Biochemist: How does a nanobody grip a surface where small alanines and greasy side chains lie among charged glutamates? That is the problem at this site on nucleoside 2-deoxyribosyltransferase from Pseudomonadota.

The target is: MKRIYIAGPMTGMPDLNFPAFHAAAGALRGEGYDVVNPAEINADPAAGWLECMRKDIRELVTCEAIYLLPGWEGSRGARLEARIAEGLGFQMIFAEVARAEMEVM

The starting nanobody is: EVQLVESGGGLVQPGGSLRLSCAASGFTLSYRYMSWVRQAPGKGLEWIGRIIYDGSTDYNPSLKSLVTISRDNSKNTLYLQMNSLRAEDTATYYCARYSVLNPNTLDIWGQGTTVTVSS

Here is the predicted structure of the unmutated complex.
Amino acid sequence: MKRIYIAGPMTGMPDLNFPAFHAAAGALRGEGYDVVNPAEINADPAAGWLECMRKDIRELVTCEAIYLLPGWEGSRGARLEARIAEGLGFQMIFAEVARAEMEVM
Amino acid sequence: EVQLVESGGGLVQPGGSLRLSCAASGFTLSYRYMSWVRQAPGKGLEWIGRIIYDGSTDYNPSLKSLVTISRDNSKNTLYLQMNSLRAEDTATYYCARYSVLNPNTLDIWGQGTTVTVSS
């Protein structure tokens, strides 16, 4: 079972963007993947950024793919995670959905 | 198993309205990006729009004034409301699911429901 880490912006987002993380986790788990969802790991918004990032990186390195939510490029944490994932040879999956018109035209 | 079943098509007069339904089974609709696509007789596929996990919608600009996509998560059902229908809206209408790993592609399609706009 491929183990997939979800990365994306949290800080400054409504509800820490947790709804987006949980929807992605549900979709990926529904396809049979093993999912590491930082919104499940870092549920305490009072936890410091570095503490959360260390926990997240420990989980990230156990994964084989990274699932990058829309807006990840603007997130310091997600950019760091993507850089680590790329360096470790992960499959890089971009969740930003283009209009399917490019596939049906 | 994963399945999409459209319903609600039929004959409608010009200027009329119609609501199509798409019942999803084998997956949770609200976790997925979903689309409506149509194909008029003798023409290619035309993307109508999409709805994503938070209920946000995005539409083909040429159809935006005509259509509304919605869903009922408790029924695991997607809807397409069409208003002010014209003869050129005669088509087979499909609901489709975006691939989670290849989000530029639609991986599951219904069989379609046919709408005929004629007096």

Structural biologist: It has to cover nonpolar surface without leaving buried charges unpaired. Every structure here is computed, and every effect comes from comparing modelled interfaces, not from measurement. Numbering runs sequentially along each chain, with no antibody scheme. Each variant is built on and compared with the best design so far, the template.

Biochemist: What do phenylalanine in place of Leu101 and isoleucine in place of Thr105 do in the nanobody's CDR3?

Structural biologist: Together they are predicted to destabilize the complex. Phe101 keeps leucine's contacts with target Tyr33 and Ile93 and adds Ile4 and Leu28, while position 105 stays unengaged. Binder Val100 and Pro103 lose some packing, which may outweigh that gain.

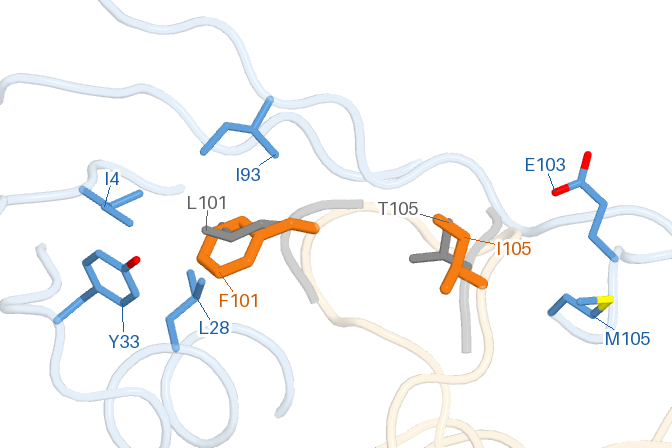
Phe101 and Ile105 near target Leu28, Tyr33, Ile93 and Met105, with old side chains gray, new ones orange and target residues blue. These views use one predicted model apiece and draw its polar contacts as dashes; a bond that most other predictions lack is treated as absent in the text.

Biochemist: And phenylalanine in place of both Leu29 and Leu101, arginine in place of Ile52, and tryptophan in place of Tyr53?

Structural biologist: This variant is expected to enhance affinity and becomes the template. In CDR2, Arg52 forms a salt bridge with target Glu96, where isoleucine had no partner, and binder Tyr33 and Arg50 also engage that carboxylate. Trp53 covers target Pro19, Ala20 and Ala23 as tyrosine did, Phe101 adds target Ile4, and Phe29 makes no lasting contact. The pairing around Glu96 is a plausible cause, but no change is isolated.

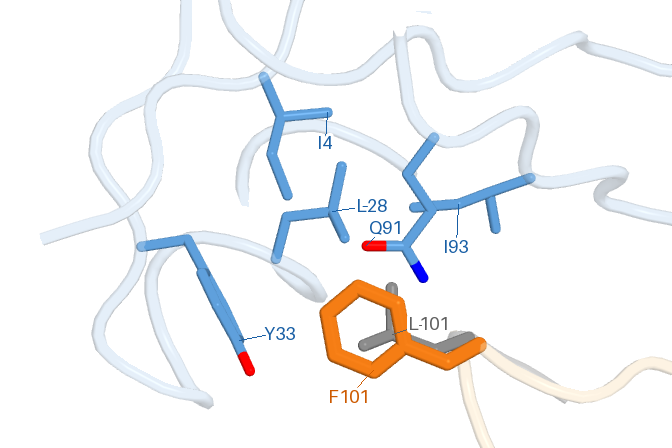
Phenylalanine in place of Leu101, near target Ile4, Tyr33 and Ile93.

Biochemist: What about tryptophan in place of Arg32, in CDR1?

Structural biologist: It is predicted to destabilize the complex severely. Arg32 rests against target Ala27 and pairs with Glu31. A bulky, neutral indole cannot supply that charge, and the variant has no reliably modelled position on the target.

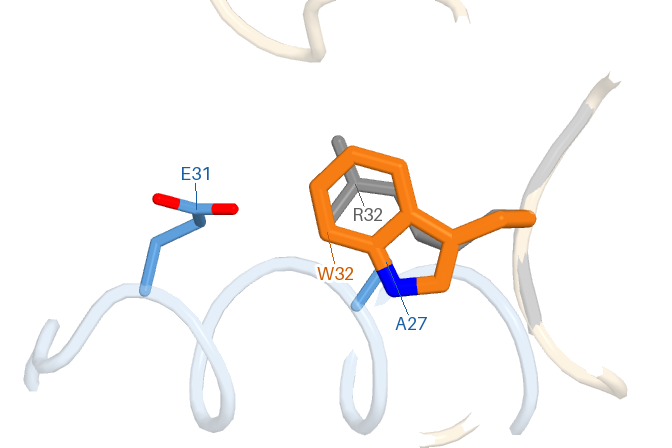
Tryptophan in place of Arg32, overlaid on the template's pose near target Ala27 and Glu31.

Biochemist: Suppose we have tyrosine in place of Trp53, threonine in place of Ser56, arginine in place of Asn102 and phenylalanine in place of Leu106?

Structural biologist: That is expected to reduce affinity sharply. In the template, Trp53 lies on a target helix, Leu106 only grazes the target's tail, and Ser56 and Asn102 have no steady partners. The variant's docking is uncertain, so contacts cannot identify the cause.

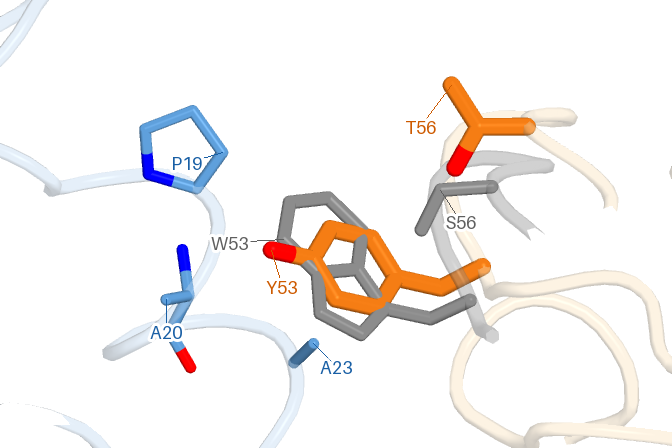
Tyr53 and Thr56 in the binder, with target Pro19, Ala20 and Ala23.

Biochemist: How about asparagine in place of Arg97 and arginine in place of Pro103?

Structural biologist: The pair is predicted to destabilize the complex greatly. CDR3 gives up a salt bridge to target Glu31 and a rigid ring lying against target Glu96 and Val97. Either loss could matter, and no dependable arrangement emerges.

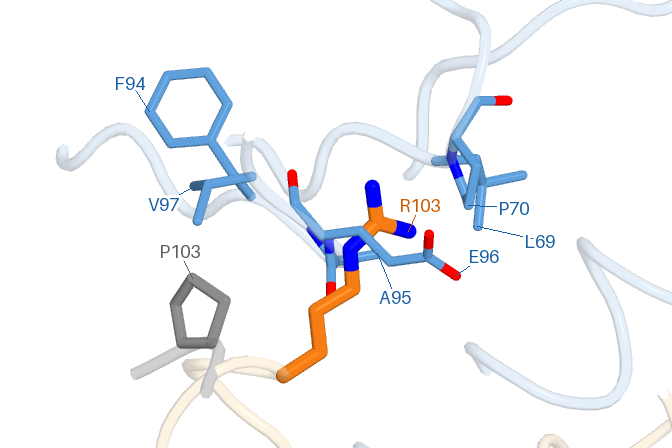
Arginine in place of Pro103, overlaid on the template's pose near target Ala95, Glu96 and Val97.

Biochemist: What does phenylalanine in place of Leu106 do alone?

Structural biologist: Predicted affinity is essentially unchanged, so leucine stays. The ring settles against target Val104, which leucine only brushes, without evident benefit.

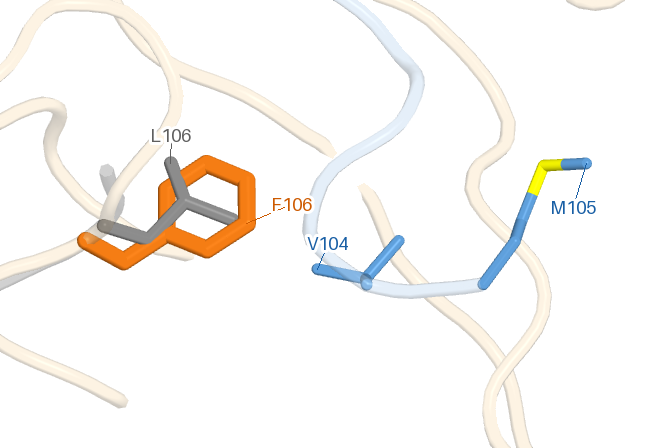
Phenylalanine in place of Leu106, beside target Val104 and Met105.

Biochemist: And in CDR1, phenylalanine in place of Tyr31 with histidine in place of Tyr33?

Structural biologist: These changes are expected to reduce affinity. Phe31 still covers target Ala23, Gly26 and Ala27, but His33 loses tyrosine's hydrogen bond and packing with target Glu96, perhaps because it is too short.

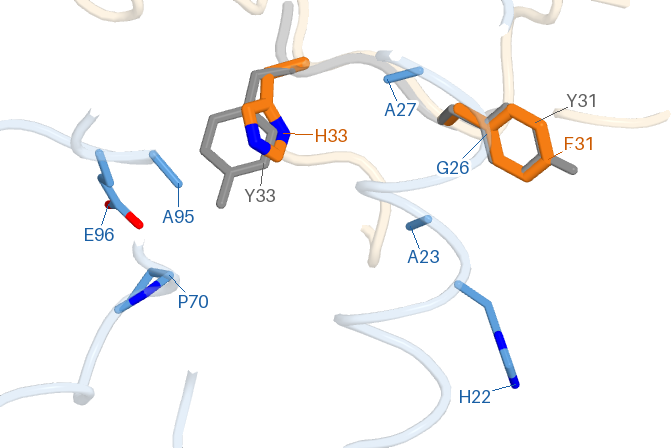
Binder Phe31 and His33, with target Ala23, Gly26, Ala27 and Glu96.

Biochemist: What if the only change is phenylalanine in place of Tyr31?

Structural biologist: That too is predicted to destabilize the complex, so histidine need not explain the whole previous loss. Both rings meet the same target residues. The hydroxyl seems to matter, though the contacts don't show why.

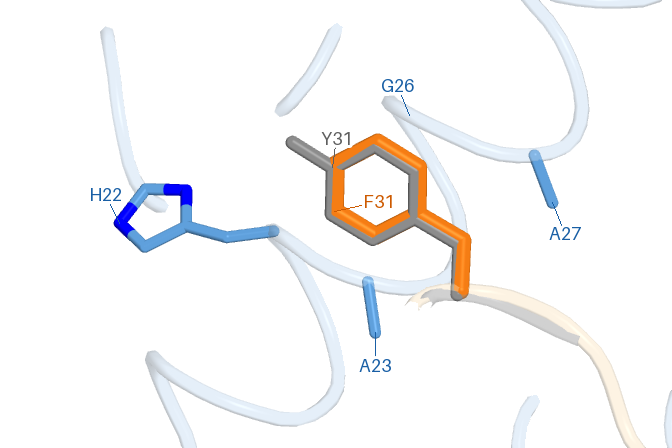
Phenylalanine in place of Tyr31, against target Ala23, Gly26 and Ala27.

Biochemist: How do glutamate in place of Trp53 and tryptophan in place of Phe101 fare?

Structural biologist: They are expected to reduce affinity substantially. Glu53 keeps target Ala23 but loses Pro19 and Ala20, a nonpolar patch that probably suits a carboxylate poorly. Trp101 adds target Gln91, while binder Asp58 comes near the like charge of target Glu96. The blame cannot be apportioned.

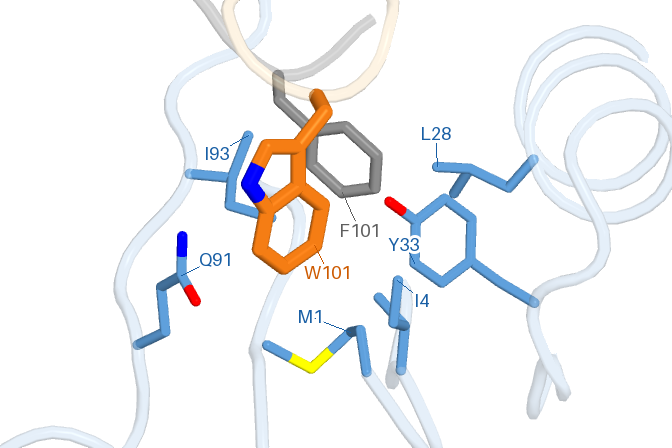
Tryptophan in place of Phe101, among target Ile4, Tyr33, Gln91 and Ile93.

Biochemist: And isoleucine in place of Thr105, by itself?

Structural biologist: The complex is predicted to be about as stable as before, and threonine is retained. Isoleucine leans on target Met105, which threonine hardly reaches, but a contact at the chain's very end may be worth little.

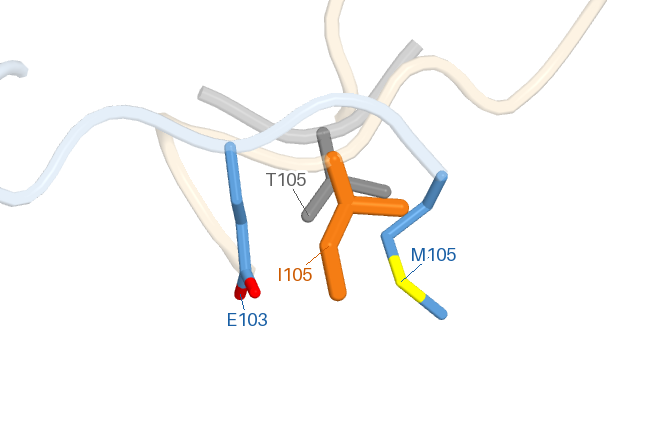
Isoleucine in place of Thr105, near target Glu103 and Met105.

Biochemist: Consider aspartate in place of Tyr31, tyrosine in place of Arg32, isoleucine in place of Arg52 and leucine in place of Phe101.

Structural biologist: This combination is predicted to destabilize the complex strongly. It removes arginines that pair with target Glu31 and Glu96, along with rings that touch target Ala23 and Ile93. The new contacts cannot be placed reliably, but lost charge pairing is a reasonable suspect.

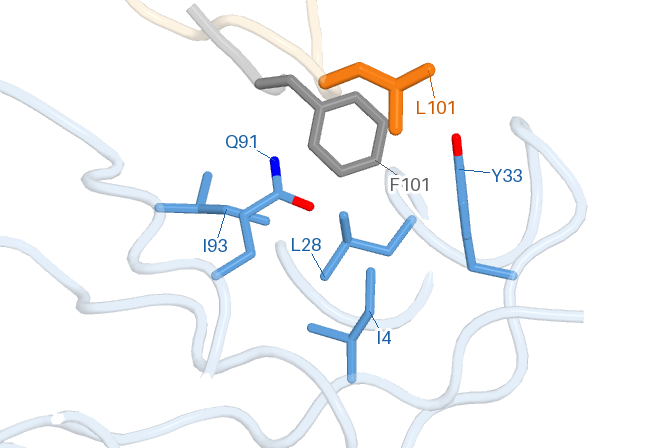
Leucine in place of Phe101, overlaid on the template's pose near target Ile4, Tyr33 and Ile93.

Biochemist: What happens with valine in place of Pro103?

Structural biologist: Valine is expected to reduce affinity. It keeps target Val97 but trades Glu96 for Ala95. Proline's restricted backbone may help hold CDR3 in shape.

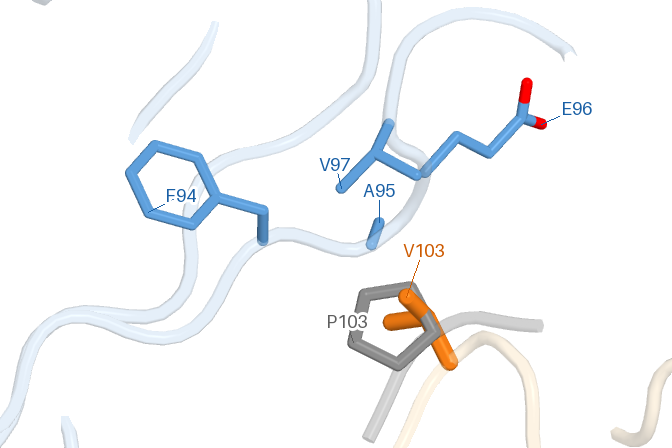
Valine in place of Pro103, beside target Ala95, Glu96 and Val97.

Biochemist: And threonine in place of Phe101?

Structural biologist: Threonine is predicted to stabilize the complex and enters the template. It gives up target Ile4 but still touches Tyr33 and Ile93, and neighboring binder Val100 gains packing against target Tyr67. The smaller side chain may let the loop seat better.

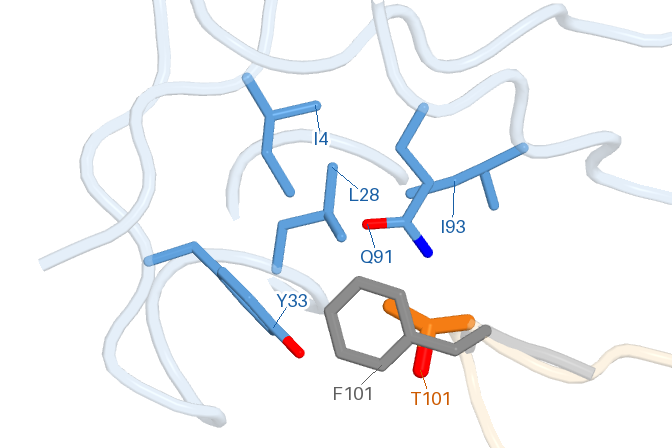
Threonine in place of Phe101, near target Ile4, Tyr33 and Ile93.

Biochemist: What of methionine in place of Arg32, valine in place of Arg50, and phenylalanine in place of both Tyr33 and Tyr98?

Structural biologist: They are expected to reduce affinity greatly. Met32 keeps target Ala27 but cannot pair with Glu31. Phe33, lacking the hydroxyl, leaves target Glu96 for Val97, and binder Arg52 loses its salt bridge too. Val50 drops arginine's marginal contacts, while Phe98 adds target Val97. Nonpolar packing apparently cannot replace the polar links.

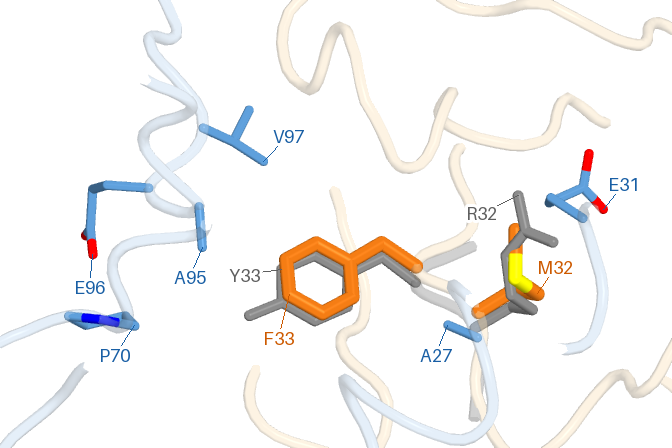
Binder Phe33 and Met32, with target Ala27, Glu31, Glu96 and Val97.

Biochemist: How about histidine in place of Tyr98 with phenylalanine in place of Leu106?

Structural biologist: This pair is expected to enhance affinity, and both changes carry forward. His98 keeps tyrosine's contact with target Met102. Phe106 meets target Met102 and Met105, flexible side chains that suit an aromatic ring, where leucine had no steady partner. Binder Trp47, Arg50 and Asp58 also gain contacts. Phe106 alone was neutral on an earlier template, so the gain may depend on His98 or Thr101.

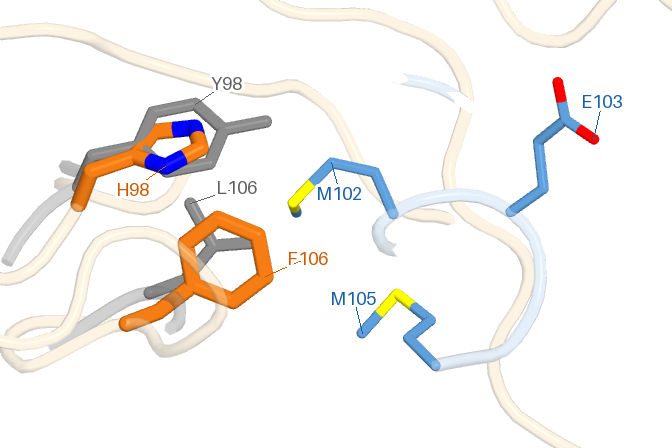
Binder Phe106 and His98, beside target Met102, Glu103 and Met105.

Biochemist: What does tyrosine in place of Trp53 do on its own?

Structural biologist: Expected affinity stays about level, so the template keeps tryptophan. Tyrosine covers the same target Pro19, Ala20 and Ala23 and adds a hydrogen bond to the Ala20 backbone. Either ring seems adequate.

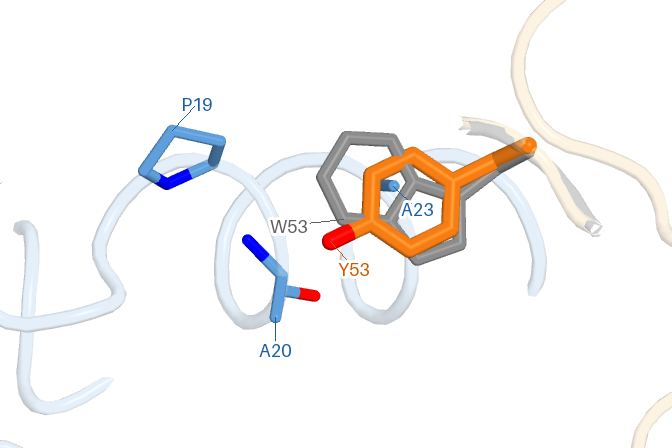
Tyrosine in place of Trp53, against target Pro19, Ala20 and Ala23.

Biochemist: And glutamate in place of both Tyr31 and Arg32?

Structural biologist: That is predicted to destabilize the complex drastically, leaving no trustworthy binding geometry. The binder loses a ring on the target helix and a salt bridge, and the new negative charges would probably repel target Glu31.

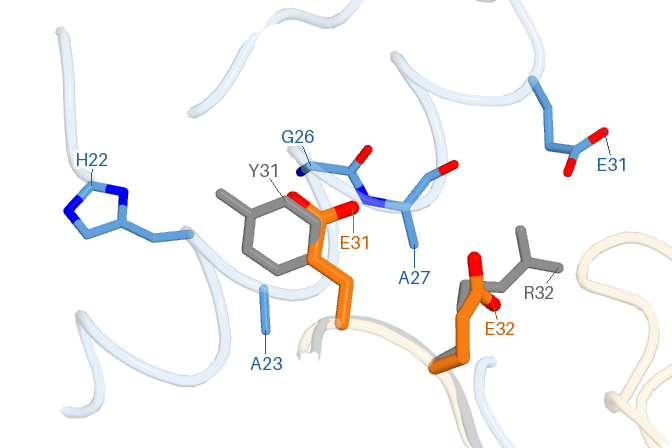
Glutamates at binder positions 31 and 32, overlaid on the template's pose near target Ala23, Ala27 and Glu31.

Biochemist: Which design comes out best overall?

Structural biologist: The one carrying Phe29, Arg52, Trp53, His98, Thr101 and Phe106. Together these are expected to enhance affinity greatly over the start, and the interface is modelled with confidence.

Its sequence is: EVQLVESGGGLVQPGGSLRLSCAASGFTFSYRYMSWVRQAPGKGLEWIGRIRWDGSTDYNPSLKSLVTISRDNSKNTLYLQMNSLRAEDTATYYCARHSVTNPNTFDIWGQGTTVTVSS

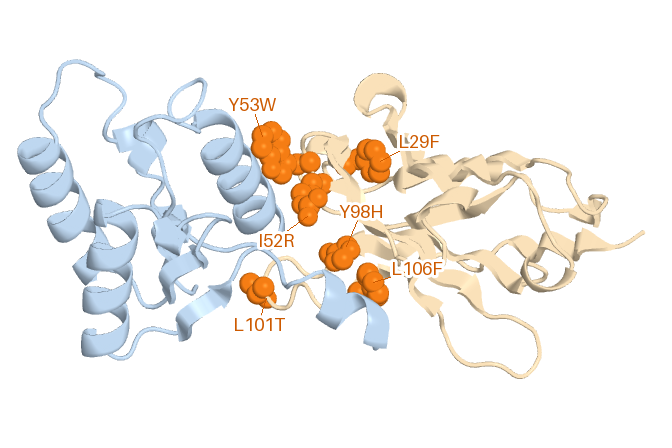
The final complex, with the target pale blue, the binder pale orange and side chains that differ from the start as orange spheres.

Biochemist: So what does this target want from a binder?

Structural biologist: The predictions favor partners for two target glutamates: binder Arg32 and Arg97 for Glu31, and binder Arg52 and Tyr33 for Glu96. Over the target's alanine-rich helix they favor aromatic rings, tyrosine at binder position 31 and tryptophan or tyrosine at 53.

In CDR3 they favor threonine over phenylalanine at 101, next to Val100 against target Tyr67, and proline at 103. Binder His98 and Phe106, with framework Val37, Leu45 and Trp47, cover the methionines of the target's tail.

They argue against removing the glutamates' partners or facing the helix with acidic residues, although much of that evidence comes from combined changes. Bulk added merely for contact is also best avoided, since touching more of this target does not reliably enhance predicted affinity.